Client: My target is an IrrE N-terminal-like domain-containing protein from Eubacteriales, possibly just one domain of it: MSKYESLLEEAVQNGIYVLENIDFESKSKGLINGDVIGLSANLKTEAERACTLAEELGHHKLNCGNILNQKDDTNRKQEKKARLWAYKKMITLDKLIDACLNGCQNRYEIAEYLDVTEEFLQDAIDSYRSKFGKTCYKGNYLITFEPALAVHKLVWLQAE

My starting design is a 63-residue minibinder: SEEEEKLVKELMRKLVIEKIKKGYKFQKNLSEEEEKKAFKQIVKQAKKEAKKELKPIIKELKQ

Predicted complex (target, then binder):
């Protein structure tokens, strides 16, 4: 089951109507109103559709969770919150480690492994770098976000 | 019944999706802001029309 198909199934379970291949007249990739999400016909790959659907599901999640705060938030803040939700949903630190351990050597291979676009992956990495700084520890691994994503196993930190 | 309720929900879902896609046949040259407003109105109208079409079917099923 692809990442996109998994997200579609989750949307249906939550009572969300997802409309695929909508001929939007603008350059919008996705739109949401209440429990209805529309995805643009211009999304050419499942990775593009998955990333877009994750962002729209982020908007839905924020609307259901904090309705009063949604009225006070600017459009910019709402977009940022929805994107952060999507990054955490699609790309965890554990998934980044797993991709590197499975032989992914560059951003393209990691994006392919995670079933996301390179752009979405870079945006997620930038978001994590902003939150954690240049490096971050997760279990027995050191993750470096700058100058490029790298994962190192911490041998001296393992139980002896 | 639960089976009848699931059938109605599935029919409602299919009708709403169909009617939203119909609403886009005649939209032209919209900005992103105009597109958001059009999408909202199309969704609202589609739900109203789908409910109207399902009303007699629901009544028949509850007999």
């Amino acid at each position: 089951m692809s990442k996109y198909e998994s997200l579609l199934e989750e949307a249906v379970q939550n009572g969300i109507y997802v409309l695929e291949n909508i001929d939007f007249e603008s350059k919008s990739k996705g739109l949401i109103n209440g429990d209805v999400i529309g995805l643009s016909a211009n999304l050419k790959t499942e990775a593009e559709r998955a990333c877009t659907l994750a962002e729209e599901l982020g908007h839905h999640k924020l609307n259901c969770g904090n309705i009063l705060n949604q009225k006070d938030d600017t459009n910019r803040k709402q977009e940022k919150k929805a994107r952060l939700w999507a990054y955490k949903k699609m790309i965890t630190l554990d998934k980044l480690i797993d991709a590197c351990l499975n032989g992914c050597q560059n951003r393209y291979e990691i994006a392919e492994y995670l079933d996301v676009t390179e752009e979405f992956l870079q945006d997620a990495i930038d978001s994590y770098r902003s939150k954690f700084g240049k490096t971050c520890y997760k279990g027995n691994y050191l993750i470096t976000f700058e100058p490029a994503l790298a994962v190192h196993k911490l041998v001296w930190l393992q139980a002896e | 019944s639960e089976e009848e309720e699931k059938l109605v929900k599935e029919l409602m879902r299919k009708l709403v999706i169909e009617k939203i896609k119909k609403g886009y046949k005649f939209q032209k040259n919209l900005s992103e802001e105009e597109e958001k407003k059009a999408f909202k109105q199309i969704v609202k109208q589609a739900k109203k029309e789908a409910k109207k079409e399902l009303k007699p079917i629901i009544k028949e099923l509850k007999q």

Where does it sit?

Consultant: Every structure and outcome here is computed, and none comes from an experiment. The binder's first helix lies against target strand residues Tyr17, Leu19 and Val36. The following loop meets target Ile22, Phe24 and Glu25, while the second helix runs from target Ser26 across Leu31 and Asn33 to Asp35. Each round mutates the parent, meaning the best binder so far, and is compared with it.

Client: Can R13F/S31Y be regarded as beneficial?

Consultant: No, it is predicted to be very detrimental. Binder Arg13 rests on target Tyr17 and hydrogen-bonds to the Ile16 backbone, a bond that a phenylalanine side chain cannot make. Binder Ser31 only grazes target Ser26. The variant has no reliable placement, so blaming the lost bond is an inference.

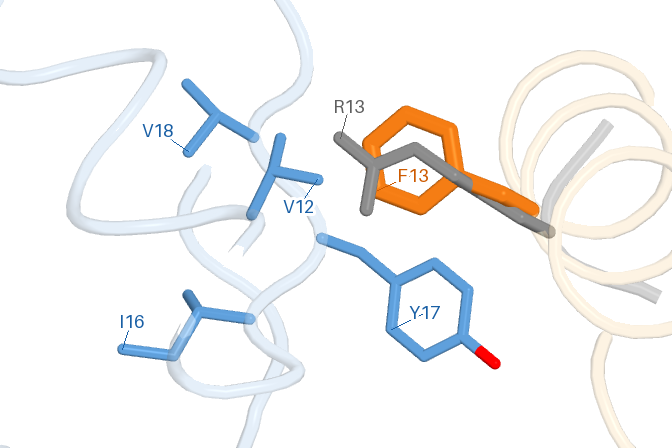
R13F beside target Ile16 and Tyr17, with the old side chain gray, the new one orange and target residues blue. Dashes in these pictures mark polar contacts in a single prediction; some don't hold up in repeat predictions, and the text doesn't count them.

Client: Is I17S/K28N/K36M/F39A a gain, a loss or neutral?

Consultant: A large predicted loss. Binder Phe39 nestles among target Leu31, Ile32, Asn33, Val36 and Gly38, and binder Ile17 covers target Leu19; both lysines are peripheral. Shrinking two hydrophobic side chains plausibly leaves that surface uncovered, though no dependable complex emerges to show it.

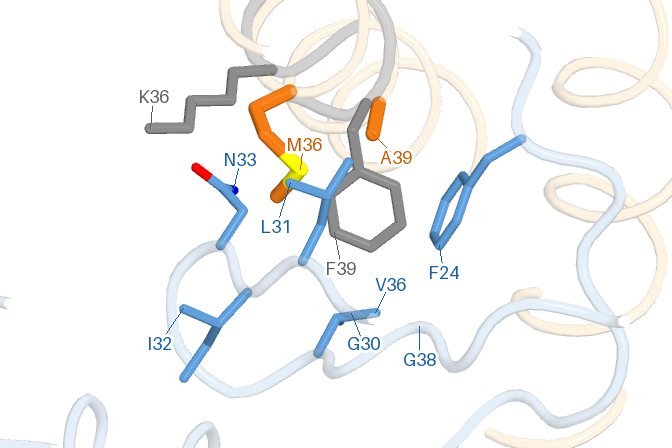
F39A and K36M, laid onto the parent's pose, near target Leu31, Ile32 and Val36.

Client: Should I prioritize E35T/K36M/F39I/V43K?

Consultant: No, predicted binding falls sharply. Binder Glu35 hydrogen-bonds to the backbone of target Glu25 and Ser26 and to the Ser26 side chain, and threonine is probably too short to substitute. The binder also loses its Phe39 ring and trades Val43, against target Val36, for a charge. No clear binding mode remains.

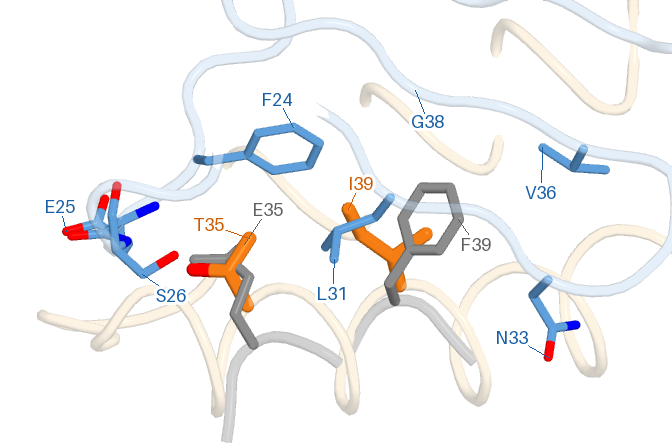
F39I and E35T, laid onto the parent's pose, near target Glu25, Ser26 and Leu31.

Client: After Q27K/E32T/K40N/V43E, does it bind more or less avidly?

Consultant: Much less avidly, the prediction suggests, with no settled position. Binder Gln27 and Glu32 only skim the target, whereas Lys40 and Val43 lean on target Asn33 and Val36, respectively. Putting a carboxylate against nonpolar Val36 is one plausible cost.

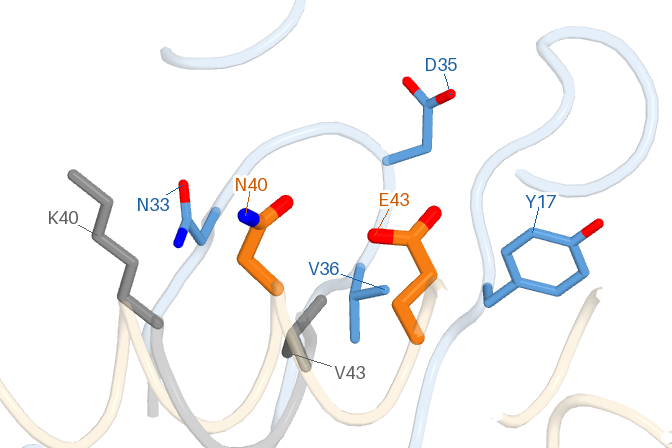
V43E and K40N near target Asn33, Asp35 and Val36.

Client: Does R13Y/F39R help engage the target?

Consultant: No, it is expected to hurt badly. The variant cannot be placed with confidence. Arginine at binder position 39 would bring a charge into the largely hydrophobic patch around target Leu31, although the change to binder Arg13 could also contribute.

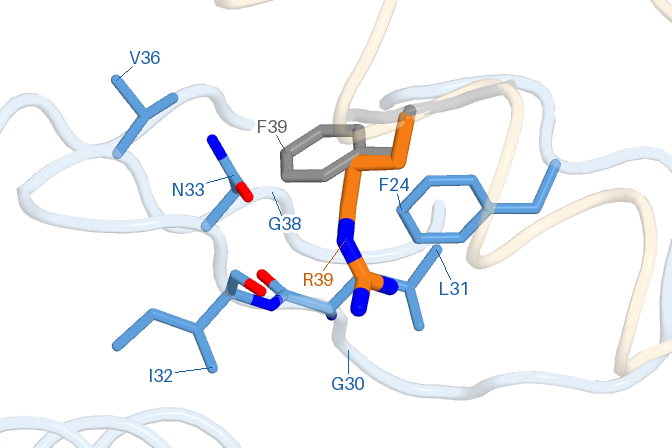
F39R, laid onto the parent's pose, near target Phe24, Leu31 and Val36.

Client: How would you label I17V/E35K/F39Y/V43L?

Consultant: As a large computed loss. Three mutations are fairly conservative, but lysine at binder position 35 cannot accept the hydrogen bonds that glutamate takes from the target loop. That makes it a suspect, with no trustworthy structure to confirm it.

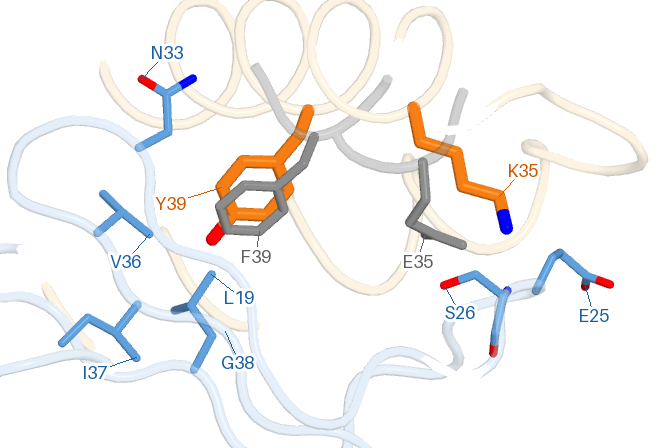
F39Y and E35K with target Glu25, Ser26, Asn33 and Val36.

Client: Is R13D/E32F worth making?

Consultant: Deprioritize it; predicted binding falls. Aspartate probably cannot reproduce binder Arg13's bond to the target Ile16 backbone, and Phe32 puts a greasy ring near polar target Ser26, Lys27 and Ser28. Where this variant sits is uncertain.

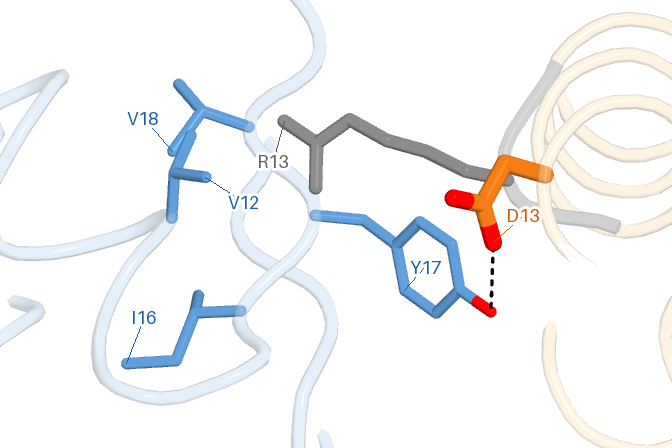
R13D beside target Ile16 and Tyr17.

Client: Does V16M/K21H/F39I/K40L tighten or loosen binding?

Consultant: It is predicted to loosen it greatly, leaving no convincing arrangement. In the parent, Val16 touches target Tyr17, Lys40 touches target Asn33, and Lys21 makes little contact. Branched isoleucine may fill binder Phe39's place poorly, but its effect is not isolated.

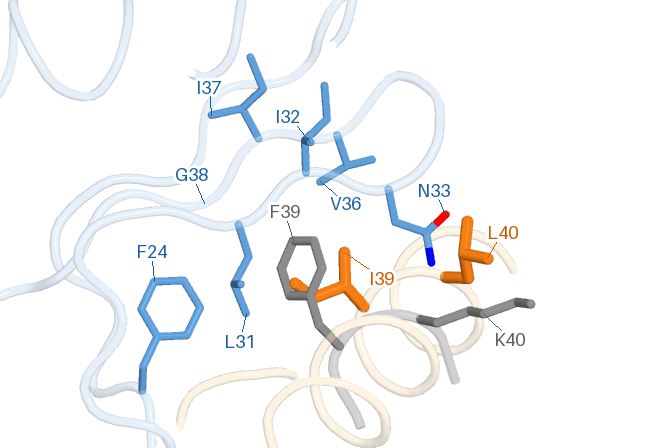
F39I and K40L near target Leu31, Asn33 and Val36.

Client: Is R13Y/V16I/L30H/K40H beneficial?

Consultant: No, it is predicted to be inconsequential, so the parent stays. Binder Tyr13 keeps contact with target Tyr17 and bonds to the target backbone at Val18 instead of Ile16. Binder Ile16 and His40 preserve their predecessors' contacts, while His30 leaves target Glu25 and binder Phe39 loses target Val36. Tyrosine is tolerable at 13 here, which points toward F39R in the earlier pair.

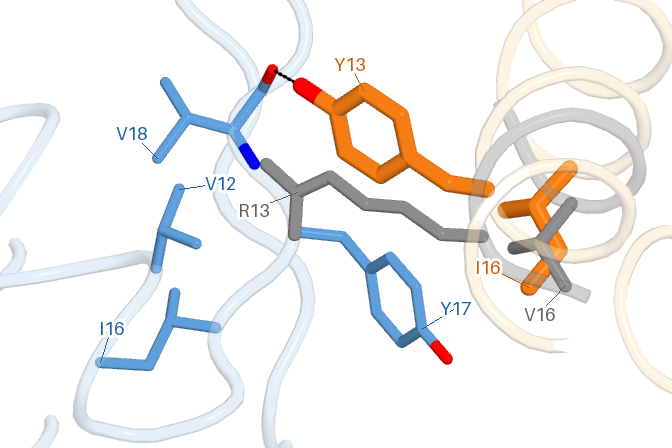
R13Y and V16I beside target Ile16, Tyr17 and Val18.

Client: Gain, loss or neutral for R13K/N29H/E32R/E35R?

Consultant: A heavy predicted loss, without a credible bound position. Reversing binder Glu35's charge probably breaks its hydrogen bonds, and two new arginines near target Lys27 may add repulsion. Binder Arg13 and Asn29 also make hydrogen bonds in the parent, so the cause may be shared.

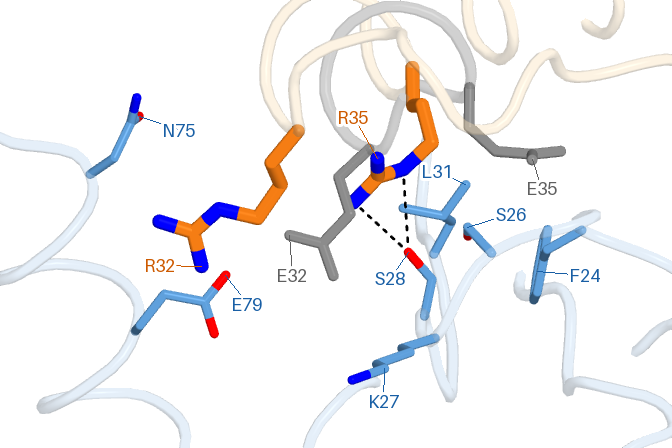
E35R and E32R near target Ser26, Lys27 and Ser28.

Client: Should K21Y/K44D be a priority?

Consultant: Yes, predicted binding rises, and this becomes the parent. In the first helix, Lys21 only brushes the target, whereas Tyr21 lies against target Leu19, Asn21 and Ile22 and hydrogen-bonds to the Asn21 backbone. In the second, Asp44 bonds to target Asn33, where lysine has no lasting contact. The ring seems to suit the aliphatic surface, and the carboxylate the amide; either could drive the gain.

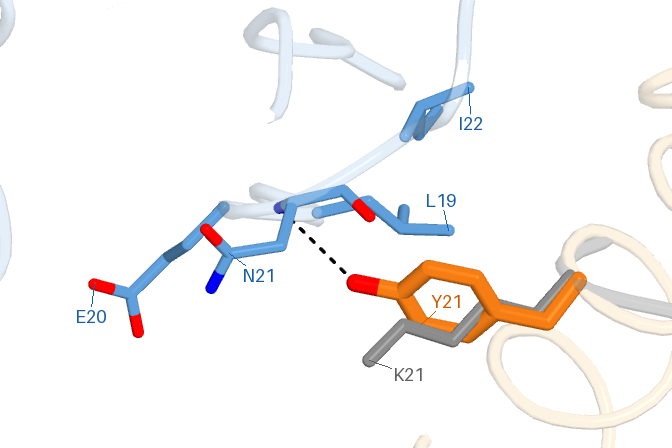
K21Y beside target Leu19, Glu20, Asn21 and Ile22.

Client: With R13K/I20L/Y21K/F39W, is binding stronger or weaker?

Consultant: Far weaker, as modelled. Restoring binder Lys21 erases the tyrosine's contacts, and Lys13 loses target Val12 and the bond to the Ile16 backbone. Binder Leu20 still meets target Leu19, and Trp39 occupies the target Leu31 patch, so positions 13 and 21 look the likelier causes.

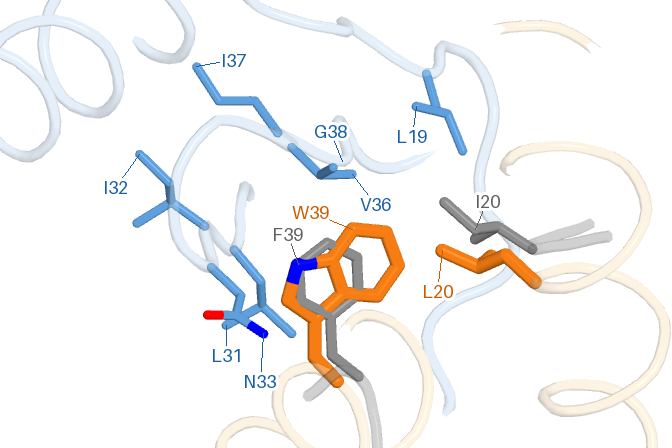
F39W and I20L near target Leu19, Leu31 and Ile32.

Client: Does R13L/Y24F benefit engagement?

Consultant: No, it is computed to be detrimental. Binder Leu13 keeps target Tyr17 but loses Val12 and the backbone bond. The binder's new Phe24 still meets target Ile22 and Phe24. Elsewhere, binder Tyr21 and Asn29 lose hydrogen bonds and Tyr21 leaves target Leu19, suggesting a wider loosening.

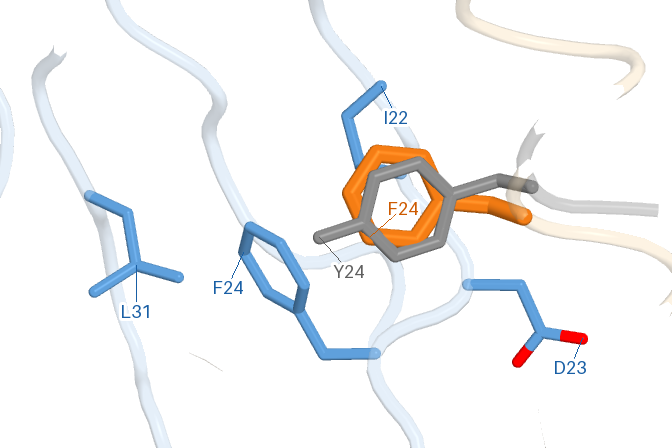
Y24F beside target Ile22, Asp23 and Phe24.

Client: What label does I17T/Y24Q/K25G/F39W get?

Consultant: A predicted gain, and all four mutations carry forward. Binder Trp39 gives up target Asn33 but adds Ile22 and Phe24 to Leu31, Ile32 and Gly38, so the larger ring appears to bridge loop and strands. Binder Gln24 trades contact with target Phe24 for a bond to the Asp23 backbone. Binder Thr17 retains target Leu19, Gly25 stays clear, and Tyr21 loses its hydrogen bond. Tryptophan is an attractive explanation, but its earlier appearance alongside Y21K shows it guarantees nothing.

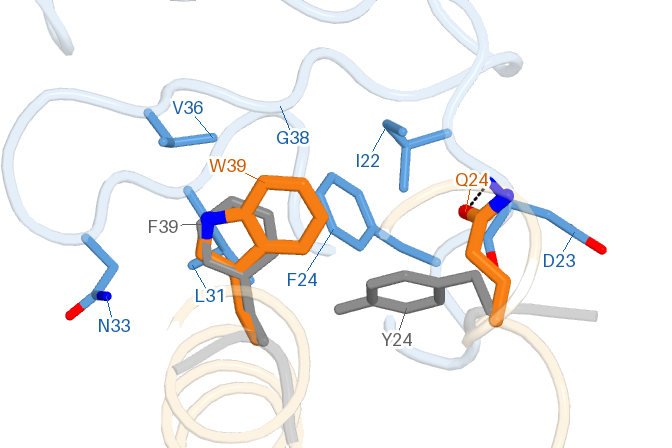
F39W and Y24Q near target Ile22, Asp23, Phe24 and Leu31.

Client: Would you prioritize V8I/Q27L/N29G/D44E?

Consultant: No particular reason to; predicted binding is about unchanged, and the parent stays. Binder Leu27 reaches target Phe24 and binder Gly29 forms a backbone bond with target Glu25. However, binder Glu44 loses the bond to target Asn33, and binder Leu30 and Glu35 shed some packing, which may cancel the additions. Binder Ile8 remains off the interface.

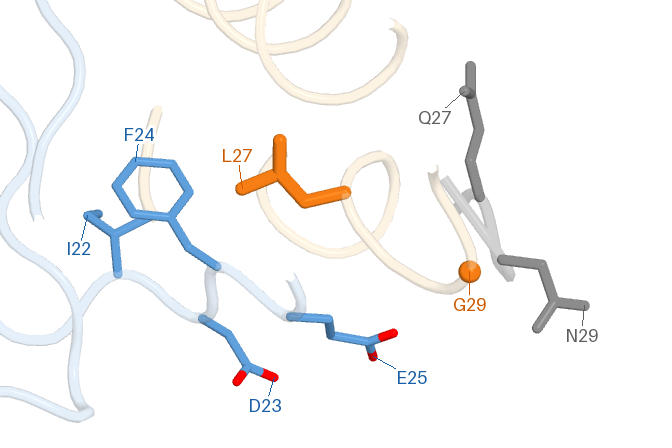
Q27L and N29G near target Phe24 and Glu25, with the parent laid onto the new pose.

Client: After V8I/G23A/E33K/I58V, does it bind more or less avidly?

Consultant: More avidly, by prediction, making this the parent. None of these positions holds a steady target contact before or after, so their contacts don't explain it. Binder Lys28 does gain a salt bridge to target Glu25. Alanine might steady the end of the first helix better than glycine, but that is conjecture.

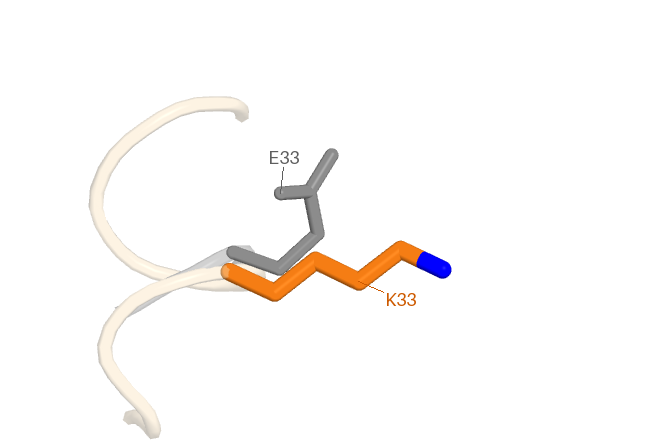
E33K, with no target residue close enough to be drawn.

Client: Can T17K/Y21R/L30T/W39I be called beneficial?

Consultant: No, it is predicted to be strongly detrimental. Binder Lys17 and Arg21 both abandon target Leu19, binder Thr30 only skims target Glu25, and binder Ile39 meets target Leu19, Leu31 and Val36 without reaching the loop. The binder shifts and loses its Lys28 salt bridge, despite some new contacts. Long charged side chains probably suit the Leu19 surface poorly.

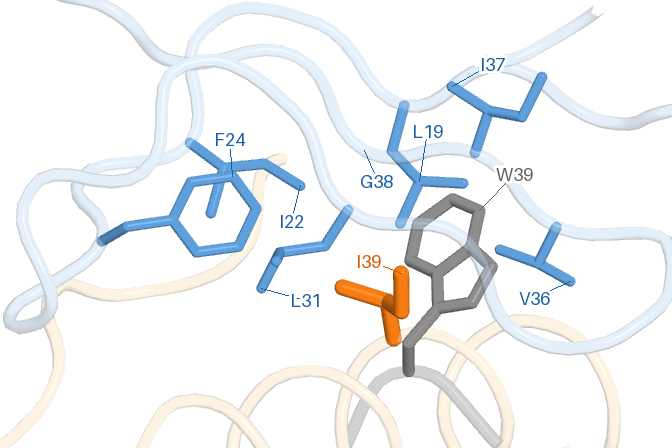
W39I near target Leu19, Phe24, Leu31 and Val36, with the parent laid onto the new pose.

Client: Is E4A/S31G a gain, a loss or neutral?

Consultant: A predicted loss, which the contacts don't explain. Binder position 4 stays off the target, and position 31 still grazes target Ser26. Glycine may make the loop before the second helix too flexible.

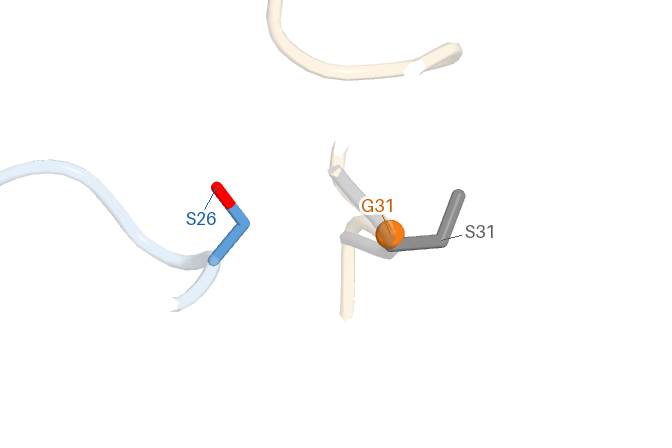
S31G beside target Ser26.

Client: Which design comes out best overall?

Consultant: The one combining K21Y/K44D, I17T/Y24Q/K25G/F39W and V8I/G23A/E33K/I58V. It is predicted to bind far better than the start, with a confidently modelled interface.

Its sequence is: SEEEEKLIKELMRKLVTEKIYKAQGFQKNLSEKEEKKAWKQIVDQAKKEAKKELKPIVKELKQ

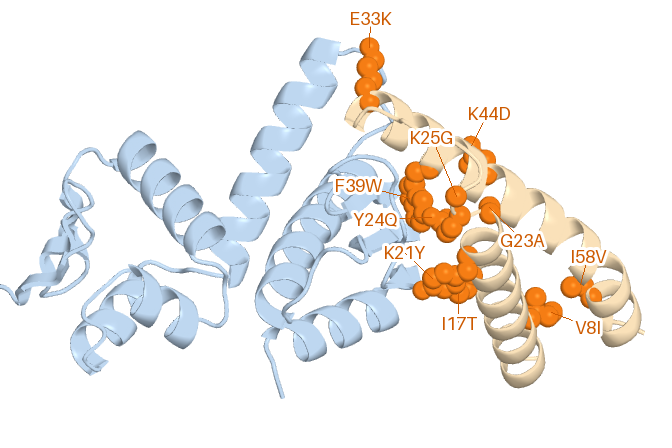
The final complex, with the target pale blue, the binder pale orange and side chains that differ from the start as orange spheres.

Client: What does this target want from a binder?

Consultant: The predictions favor two aromatic anchors: Tyr21 over target Leu19 and Ile22, and a large ring at 39, here tryptophan, spanning target Ile22, Phe24 and Leu31. They also favor keeping binder Glu35 to hydrogen-bond with the target loop at Glu25 and Ser26.

Around these, uncharged binder residues at 16, 17, 20 and 43 cover target Tyr17, Leu19 and Val36, while arginine, or possibly tyrosine, at 13 rests on target Tyr17. At the rim, binder Lys28, Asp44 and Lys47 pair with target Glu25, Asn33 and Asp35, respectively.

The predictions disfavor variants that replace Glu35, put small, aliphatic or charged residues at 39, or carry charges at 17, 21 or 43. Positions with little contact deserve care too, as E4A/S31G suggests. Because every round combines mutations, each of these preferences remains an inference.